# Nanobody substitutions against a peptidase M15A domain

The target was a peptidase M15A C-terminal domain-containing protein. All structures and binding effects described here were computed, and none was measured.

Target sequence: MTQSQTALKNNIYNEPNAEQIENLRQLCQTILQPIREDFQLPIKITSGFRSPELCEILGSKSTSQHCANECAAADFEIPGVDNKKVFRHIIENLPFDQIILEYYDESDINSGWIHVSWSPNPREQALTKDKEGYKTW

Starting nanobody (VHH): QVQLQESGGGLVQPGGSLRLSCAASGFTFSTYNMRWYRQAPGEEREFVAFIFKNGGYTNYADSVKGRFTISRDNGKNTLYLQMNSLKPEDTAVYFCVAGRVNSPLSWGQGTQVTVSS

The two are predicted to dock like this:
């Protein structure tokens, strides 16, 4: 419980408000920490919290899950582990809201990354995404 | 055939308590996430509570946090909702739901809860 949100530190410099912090804490505690414990390897967070201003600058909307207003999301990978294996593990074992395997190439197990979200009422939506867009898993 | 049957509703005074049950049959209960929803007359269905399939994770709508507790007994194929400190705004038909939000396996028939002085 008192474990720092180390998995999110690289992206929390955008000073979230108290509600956004709680949503990020729930994402970490419910989704990311169990992943770290199950795989026993570092998680590389490539995108986490973004302020509404930063979301607009990056072309993201302020309602983006990364803005942590009603849910929370992170993009991540586990270096050295097949992203598809991590993706399937989450689908089977954790109460995810949305999970997307992004730009994964079957010929390179380290390609792409995983987008995962937490929500109070999780949708359990699993997708893949590439240049052609989204597909249901 | 999949069935979900709610029970335990009724009339209660403000501040009172009720315990709802949802008996499940026709599917492997322990492999499905479960939810409670409620619907007041003229309103859309509203999320109340979520419980993960193994019971190890729960969450609630803000309006009921601290007052309601969702639980499940996978050995008895039964979902529960303990409702404490009831308020008139909790008056609704309560439904249990199995499966995913966008593609539910089944909804129950509902049980009426009325909180009135």
């Amino acid at each position: 419980m008192t474990q720092s949100q180390t998995a999110l530190k690289n992206n929390i410099y955008n000073e979230p408000n108290a509600e956004q912090i709680e949503n990020l804490r729930q994402l970490c505690q419910t989704i990311l920490q169990p992943i770290r414990e199950d795989f026993q390897l570092p998680i590389k967070i490539t995108s986490g919290f973004r302020s509404p201003e930063l979301c607009e600058i990056l072309g993201s909307k302020s309602t983006s899950q990364h803005c942590a207003n009603e849910c929370a999301a992170a993009d991540f990978e586990i270096p050295g582990v097949d992203n598809k294996k991590v993706f399937r593990h989450i689908i089977e074992n954790l109460p995810f809201d949305q999970i997307i395997l992004e730009y994964y190439d079957e010929s390179d197990i380290n390609s792409g990354w995983i987008h995962v979200s937490w929500s109070p009422n999780p949708r359990e939506q699993a997708l893949t995404k590439d240049k052609e867009g989204y597909k249901t898993w | 055939q999949v069935q979900l049957q709610e029970s335990g509703g009724g009339l209660v005074q403000p501040g009172g308590s009720l315990r709802l049950s949802c008996a499940a049959s026709g599917f492997t209960f322990s492999t499905y996430n479960m939810r409670w929803y409620r619907q007041a007359p003229g309103e859309e269905r509203e999320f109340v509570a979520f419980i993960f399939k193994n019971g190890g994770y729960t969450n609630y709508a803000d309006s009921v946090k601290g007052r309601f507790t969702i639980s499940r007994d996978n050995g008895k194929n039964t979902l529960y909702l303990q409702m404490n400190s009831l308020k008139p705004e909790d008056t609704a038909v309560y439904f249990c739901v199995a499966g995913r939000v966008n593609s539910p396996l089944s909804w129950g028939q509902g049980t009426q809860v009325t909180v009135s002085s």

Residues are numbered sequentially along each chain, without an antibody numbering scheme.

The nanobody began seated against the target loop spanning Pro120 to Glu124. In CDR1, Asn33 hydrogen-bonded to the target's Glu124, while Arg35 formed a salt bridge with Glu124 and hydrogen bonds to Asn121 and the Pro122 backbone. Framework residues Tyr37 and Phe47 also met this loop, as did Phe50 and Asn59 of CDR2 and Arg100 and Val101 of CDR3. Nearby, the binder's Phe52, Lys53 and Tyr57 covered the target's Glu92 to Pro95, with Tyr57 also reaching Thr30 and Trp118.

Each candidate was built from and compared with the parent sequence, meaning the best design up to that point.

## 1. F52Y

With F52Y in CDR2, predicted affinity decreased. Phe52 had rested against the target's Asn93, Leu94 and Pro95, whereas the tyrosine variant could not be placed reliably. Tyrosine adds only a hydroxyl, so this spot may have lacked room or a partner for a polar group.

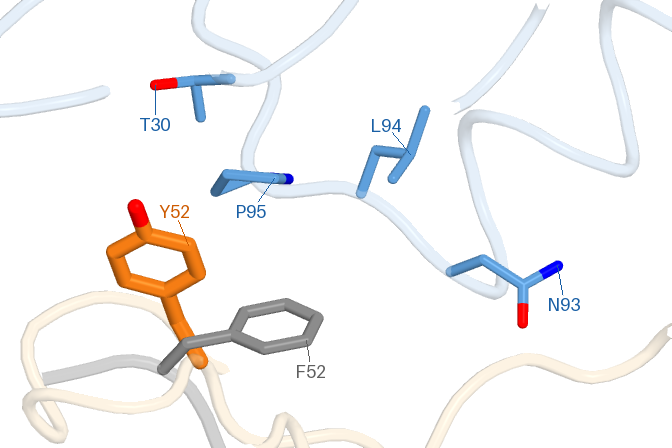
F52Y beside target Asn93, Leu94 and Pro95, with the old side chain gray, the new one orange and target residues blue. In every panel, a dashed line is a polar contact in that particular model; the text goes by what most predictions agree on, which may be fewer bonds.

## 2. N33A, R35Y, F50K

Combining N33A and R35Y in CDR1 with F50K in CDR2 reduced predicted binding. The substitutions removed both side chains that bonded to the target's Glu124 and put a charge where a ring had covered Pro122. No dependable pose emerged, and any of the three could have been responsible.

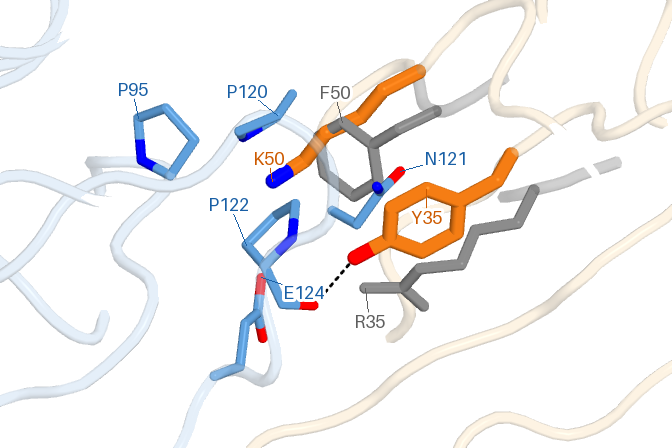
R35Y and F50K near target Asn121, Pro122 and Glu124.

## 3. Y57N, N59Y

The CDR2 pair Y57N and N59Y was inferior by the score. Tyr57 had lain against the target's Thr30 and Pro95 and hydrogen-bonded to Trp118, a span that asparagine is probably too short to cover. Tyrosine at 59 may also have crowded the target's Pro120, though the uncertain pose left both ideas unconfirmed.

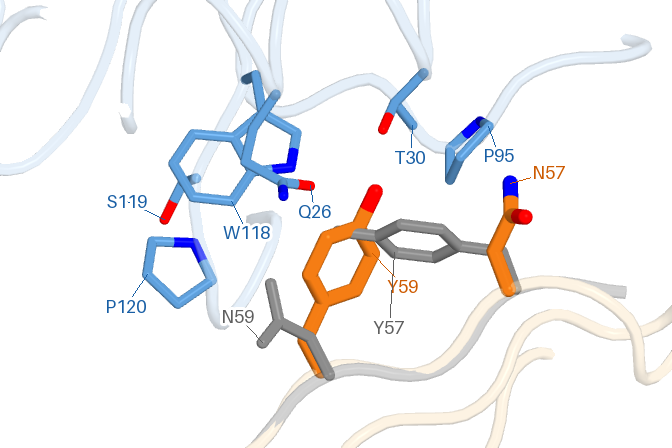
Y57N and N59Y laid onto the parent's pose, near target Thr30, Pro95, Trp118 and Pro120.

## 4. R35W, F52P, G99N

Predicted affinity was lower with R35W, F52P and G99N, one substitution in each CDR. Tryptophan could not reproduce Arg35's salt bridge, and proline removed the ring beside the target's Pro95. Gly99 had only grazed the target's Glu124. The model found no convincing arrangement, so the separate effects stayed unknown.

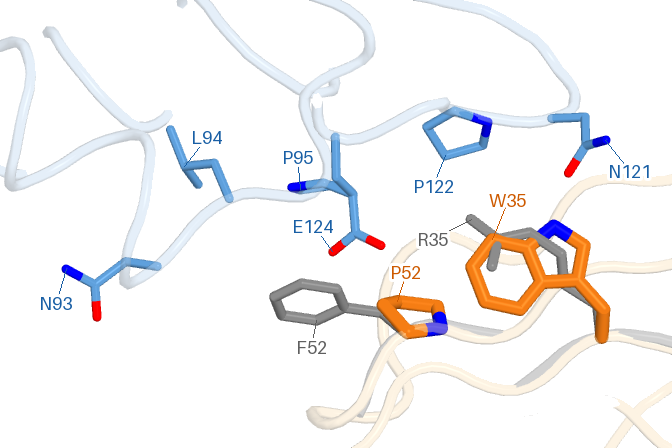
R35W and F52P superimposed on the parent's pose, with target Leu94, Pro95, Asn121 and Glu124.

## 5. K53R, V101L

K53R in CDR2 together with V101L in CDR3 increased predicted affinity greatly. Arg53 kept lysine's hydrogen bond to the target's Glu92 backbone, added one to the Ile91 backbone and formed a salt bridge with Glu124. Leu101 touched the target's Asn121 as well as Arg123, which valine had already reached.

Meanwhile, the binder's Arg35 lost its salt bridge, Phe47 left Pro120 and Arg100 drew back from Glu124. Arginine's branched hydrogen-bonding group and leucine's extra reach could each have helped. Both were carried forward in the new parent sequence.

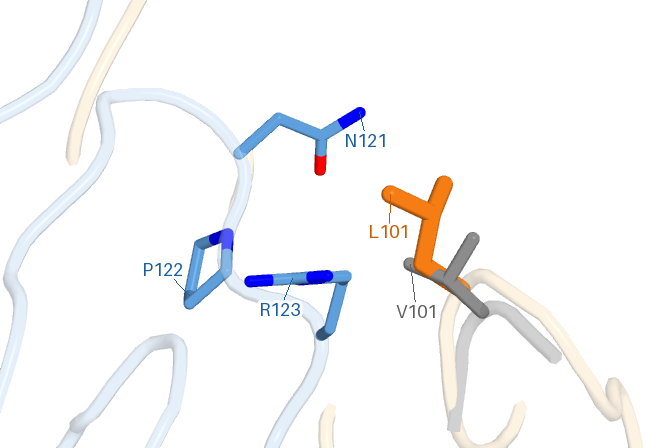
V101L next to target Asn121, Pro122 and Arg123.

## 6. R100T

On its own, R100T in CDR3 sharply reduced predicted binding, and the complex no longer modelled reliably. Arg100 had only brushed the target's Arg123 and Glu124, so its contacts did not explain the size of the loss.

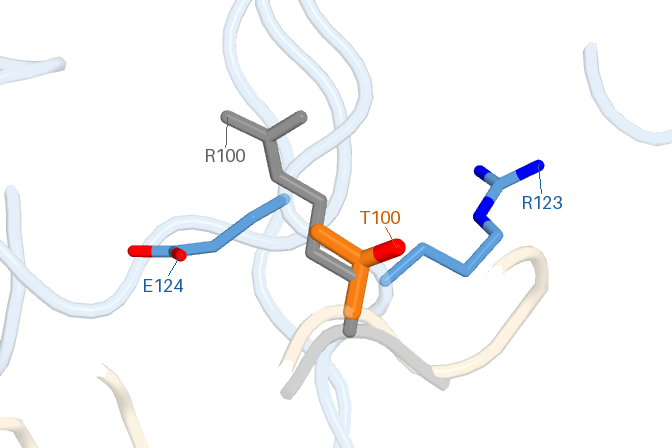
R100T beside target Arg123 and Glu124.

## 7. F50E, F52I, R100W

The candidate carrying F50E, F52I and R100W had much lower predicted affinity. Glutamate put a charge by the target's Pro122, isoleucine replaced the flat ring against Asn93 to Pro95, and tryptophan added bulk where contact had been faint. Losing both CDR2 rings was a plausible cause, but no trustworthy pose was available to show it.

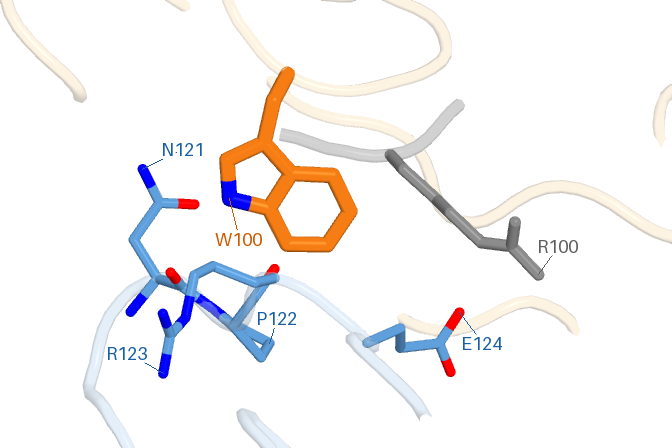
R100W overlaid on the parent's pose, near target Arg123 and Glu124.

## 8. N33Y, F50L

N33Y with F50L produced a large decrease in predicted affinity. Asn33 had hydrogen-bonded to the target's Glu124, and the far bulkier tyrosine may not have fitted there. Leucine remained nonpolar but offered Pro122 no aromatic face. The variant's position on the target was unresolved.

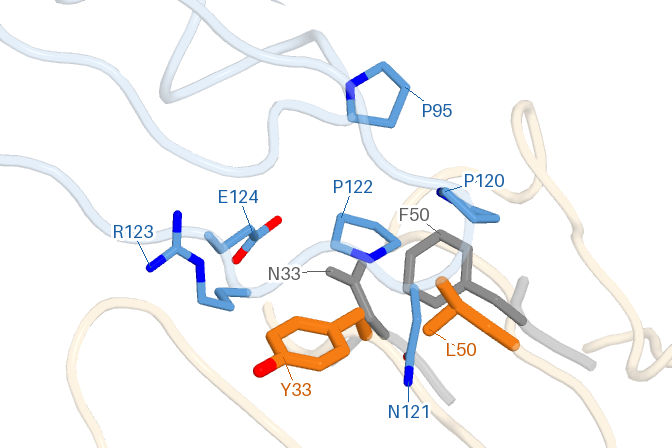
N33Y and F50L around target Pro122 and Glu124.

## 9. R53K, R100T, L105Y

Predicted binding was improved by R53K in CDR2 combined with R100T and L105Y in CDR3. The restored Lys53 only skimmed the target's Ile91, Glu92 and Glu124, giving up arginine's bonds. Thr100 lightly touched Glu124, and Tyr105 grazed Asn121 to Arg123, where leucine had made no steady contact.

The gains appeared elsewhere in CDR3. Leu101 moved from the target's Asn121 and Arg123 onto the nonpolar Ile91, while the binder's Asn102 formed a backbone-to-backbone hydrogen bond with Glu124 and bonded to the Ala126 backbone. This suggested that the loop had settled into a better position. R100T had been costly alone in candidate 6, so its effect apparently depended on the accompanying substitutions. All three entered the parent sequence.

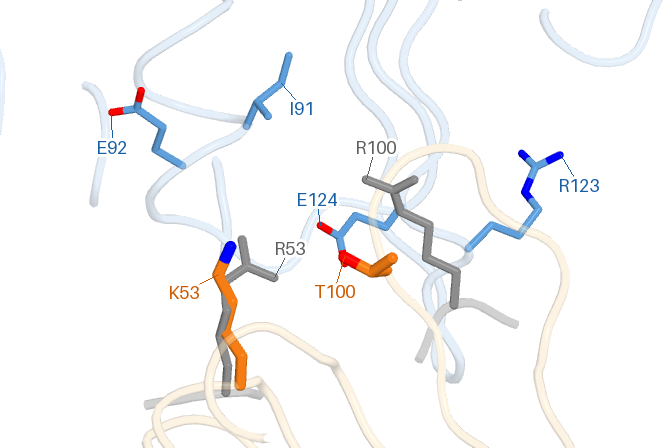
R53K and R100T with target Ile91, Glu92, Arg123 and Glu124.

## 10. N59S

The single CDR2 substitution N59S gave higher predicted affinity. Serine lay against the target's Pro120 and hydrogen-bonded to its backbone, just as asparagine had in the parent sequence. Farther away, the binder's Asn33 regained close contact with Glu124, Arg35 recovered its salt bridge, and Lys53 again bonded to the Glu92 backbone. The shorter side chain may have let the whole face seat more comfortably. Ser59 was carried forward.

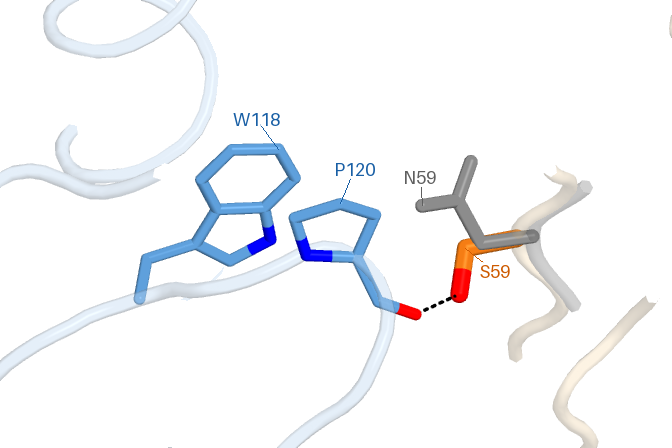
N59S near target Trp118 and Pro120.

## 11. F50N

F50N in CDR2 was far inferior by the score. Asparagine still touched the target's Pro122, but Glu124 lost its close contact with the binder's Asn33, its salt bridge with Arg35 and its hydrogen bond with the Thr100 backbone. Aromatic rings stack well against proline, and Phe50 may have steadied the target loop for these neighboring interactions.

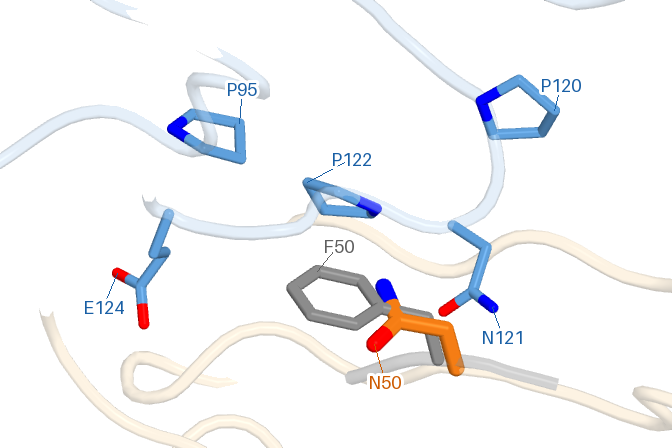
F50N facing target Pro122, with Pro120 and Glu124 also drawn.

## 12. F50L, S59N, L101D

Predicted affinity decreased steeply with F50L, S59N and L101D, and no credible pose remained. Leu101 had by now nestled against the target's Ile91, Phe96 and Ala126, a nonpolar patch where a charged aspartate would probably be unwelcome. The candidate also gave up the ring at 50 and undid the favorable serine substitution, so aspartate could not be singled out.

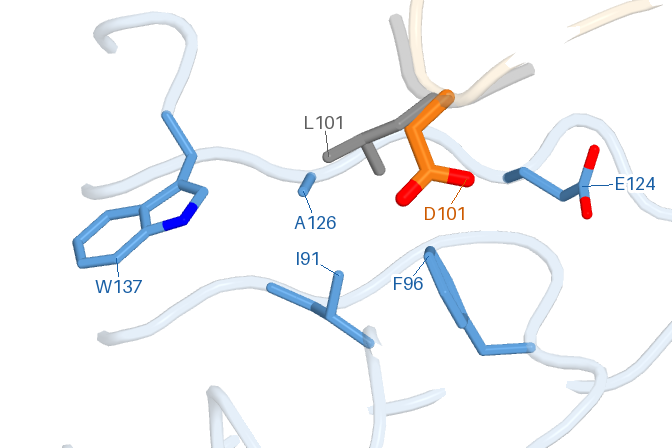
L101D among target Ile91, Phe96 and Ala126.

## 13. K53Y, Y105T

Pairing K53Y with Y105T left predicted binding greatly reduced. Lys53 had donated a hydrogen bond to the target's Glu92 backbone at the end of a helix, a setting that generally suits a positive charge. Tyr105 had only skirted the target's Asn121 and Pro122, though it might have supported the shape of CDR3. With the placement uncertain, either loss could have mattered.

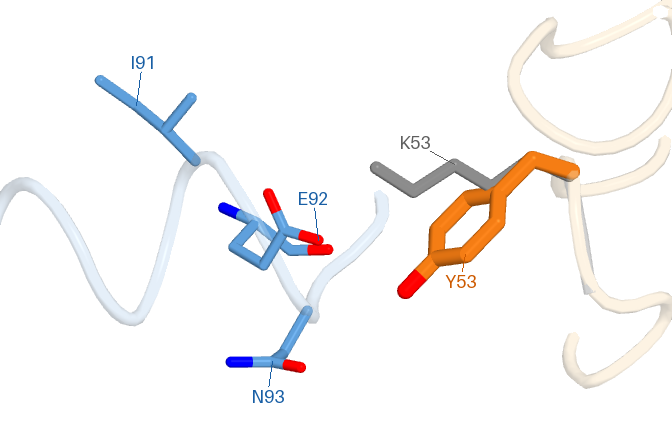
K53Y laid onto the parent's pose, beside target Ile91, Glu92 and Asn93.

## 14. R35M, F52D, T100Y

For R35M, F52D and T100Y together, predicted affinity was far lower. Methionine lacked the charge and hydrogen-bond donors that Arg35 had offered the target loop, and aspartate brought a charge to Leu94 and Pro95. Thr100 had bonded to Glu124 through its backbone, which a bulky tyrosine might have displaced. The model did not settle on a reliable complex.

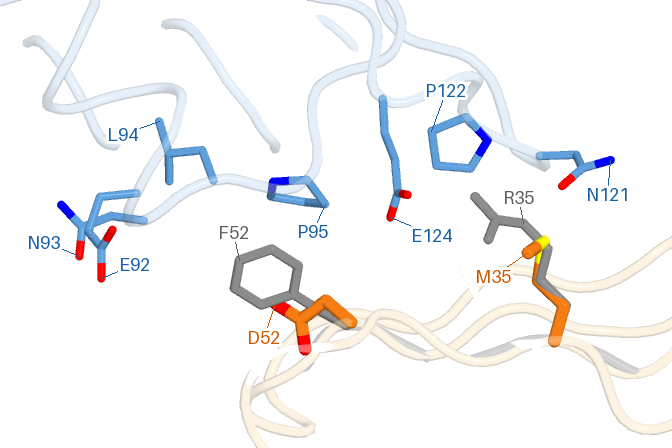
R35M and F52D superimposed on the parent's pose, near target Leu94, Pro95, Asn121 and Glu124.

## 15. F50L, Y105F

F50L plus Y105F was inferior by the score, and by a wide margin. Leu50 kept contact with the target's Pro122 and Phe105 stayed at the fringe, but the binder's Thr100 lost its backbone hydrogen bond to Glu124. That bond had also vanished with F50N, hinting that merely touching Pro122 was insufficient. The missing hydroxyl at 105 may have contributed too.

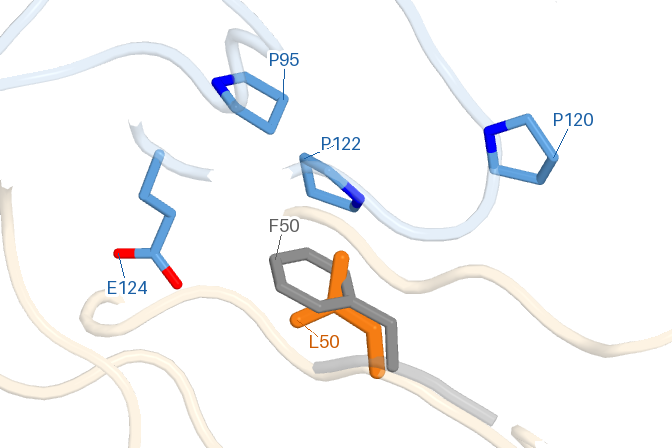
F50L against target Pro122, with Pro95, Pro120 and Glu124 nearby.

## 16. F50R, Y57R

The CDR2 substitutions F50R and Y57R brought a large drop in predicted affinity. Flexible, charged side chains replaced the rings that had covered the target's Pro122, Pro95 and Thr30. These largely nonpolar surfaces probably offered arginine little in return, and the pose became indeterminate.

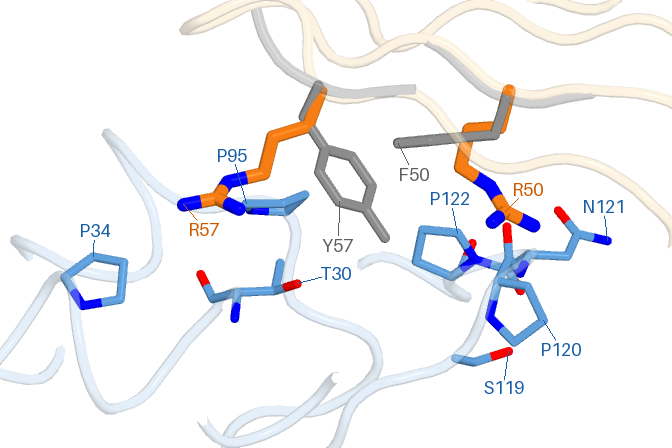
F50R and Y57R overlaid on the parent's pose, near target Thr30, Pro95 and Pro122.

## What the predictions favor for this target

Candidate 10 was the best design overall, with a confidently modelled interface and far higher predicted affinity than the start. Its net substitutions were N59S, R100T, V101L and L105Y.

Final sequence: QVQLQESGGGLVQPGGSLRLSCAASGFTFSTYNMRWYRQAPGEEREFVAFIFKNGGYTSYADSVKGRFTISRDNGKNTLYLQMNSLKPEDTAVYFCVAGTLNSPYSWGQGTQVTVSS

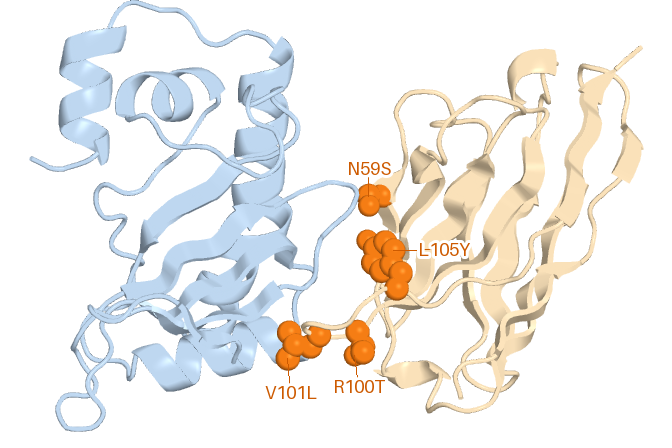
The final complex, with the target pale blue, the binder pale orange and side chains that differ from the start shown as orange spheres.

The predictions favored aromatic cover for the target's prolines, with the binder's Phe50 on Pro122, Phe52 and Tyr57 around Pro95, and Phe47 by Pro120. Polar partners completed this face: Asn33 and Arg35 for the target's Glu124, Arg35 and Tyr37 for Asn121, a basic residue at 53 for the Glu92 backbone, and a small serine at 59 for the Pro120 backbone.

In CDR3, they favored a nonpolar Leu101 against the target's Ile91, Phe96 and Ala126, with Thr100 and Asn102 bonding to Glu124 and Asn102 also engaging Ala126 and Thr136. Thr100 and Tyr105 were supported only in combination, alongside Lys53.

The clearest things to avoid were a small polar residue at 50 and an added hydroxyl at 52. On evidence from combined substitutions only, the predictions also disfavored leucine at 50, charges against the nonpolar patches, and the loss of Asn33, Arg35 or Tyr57.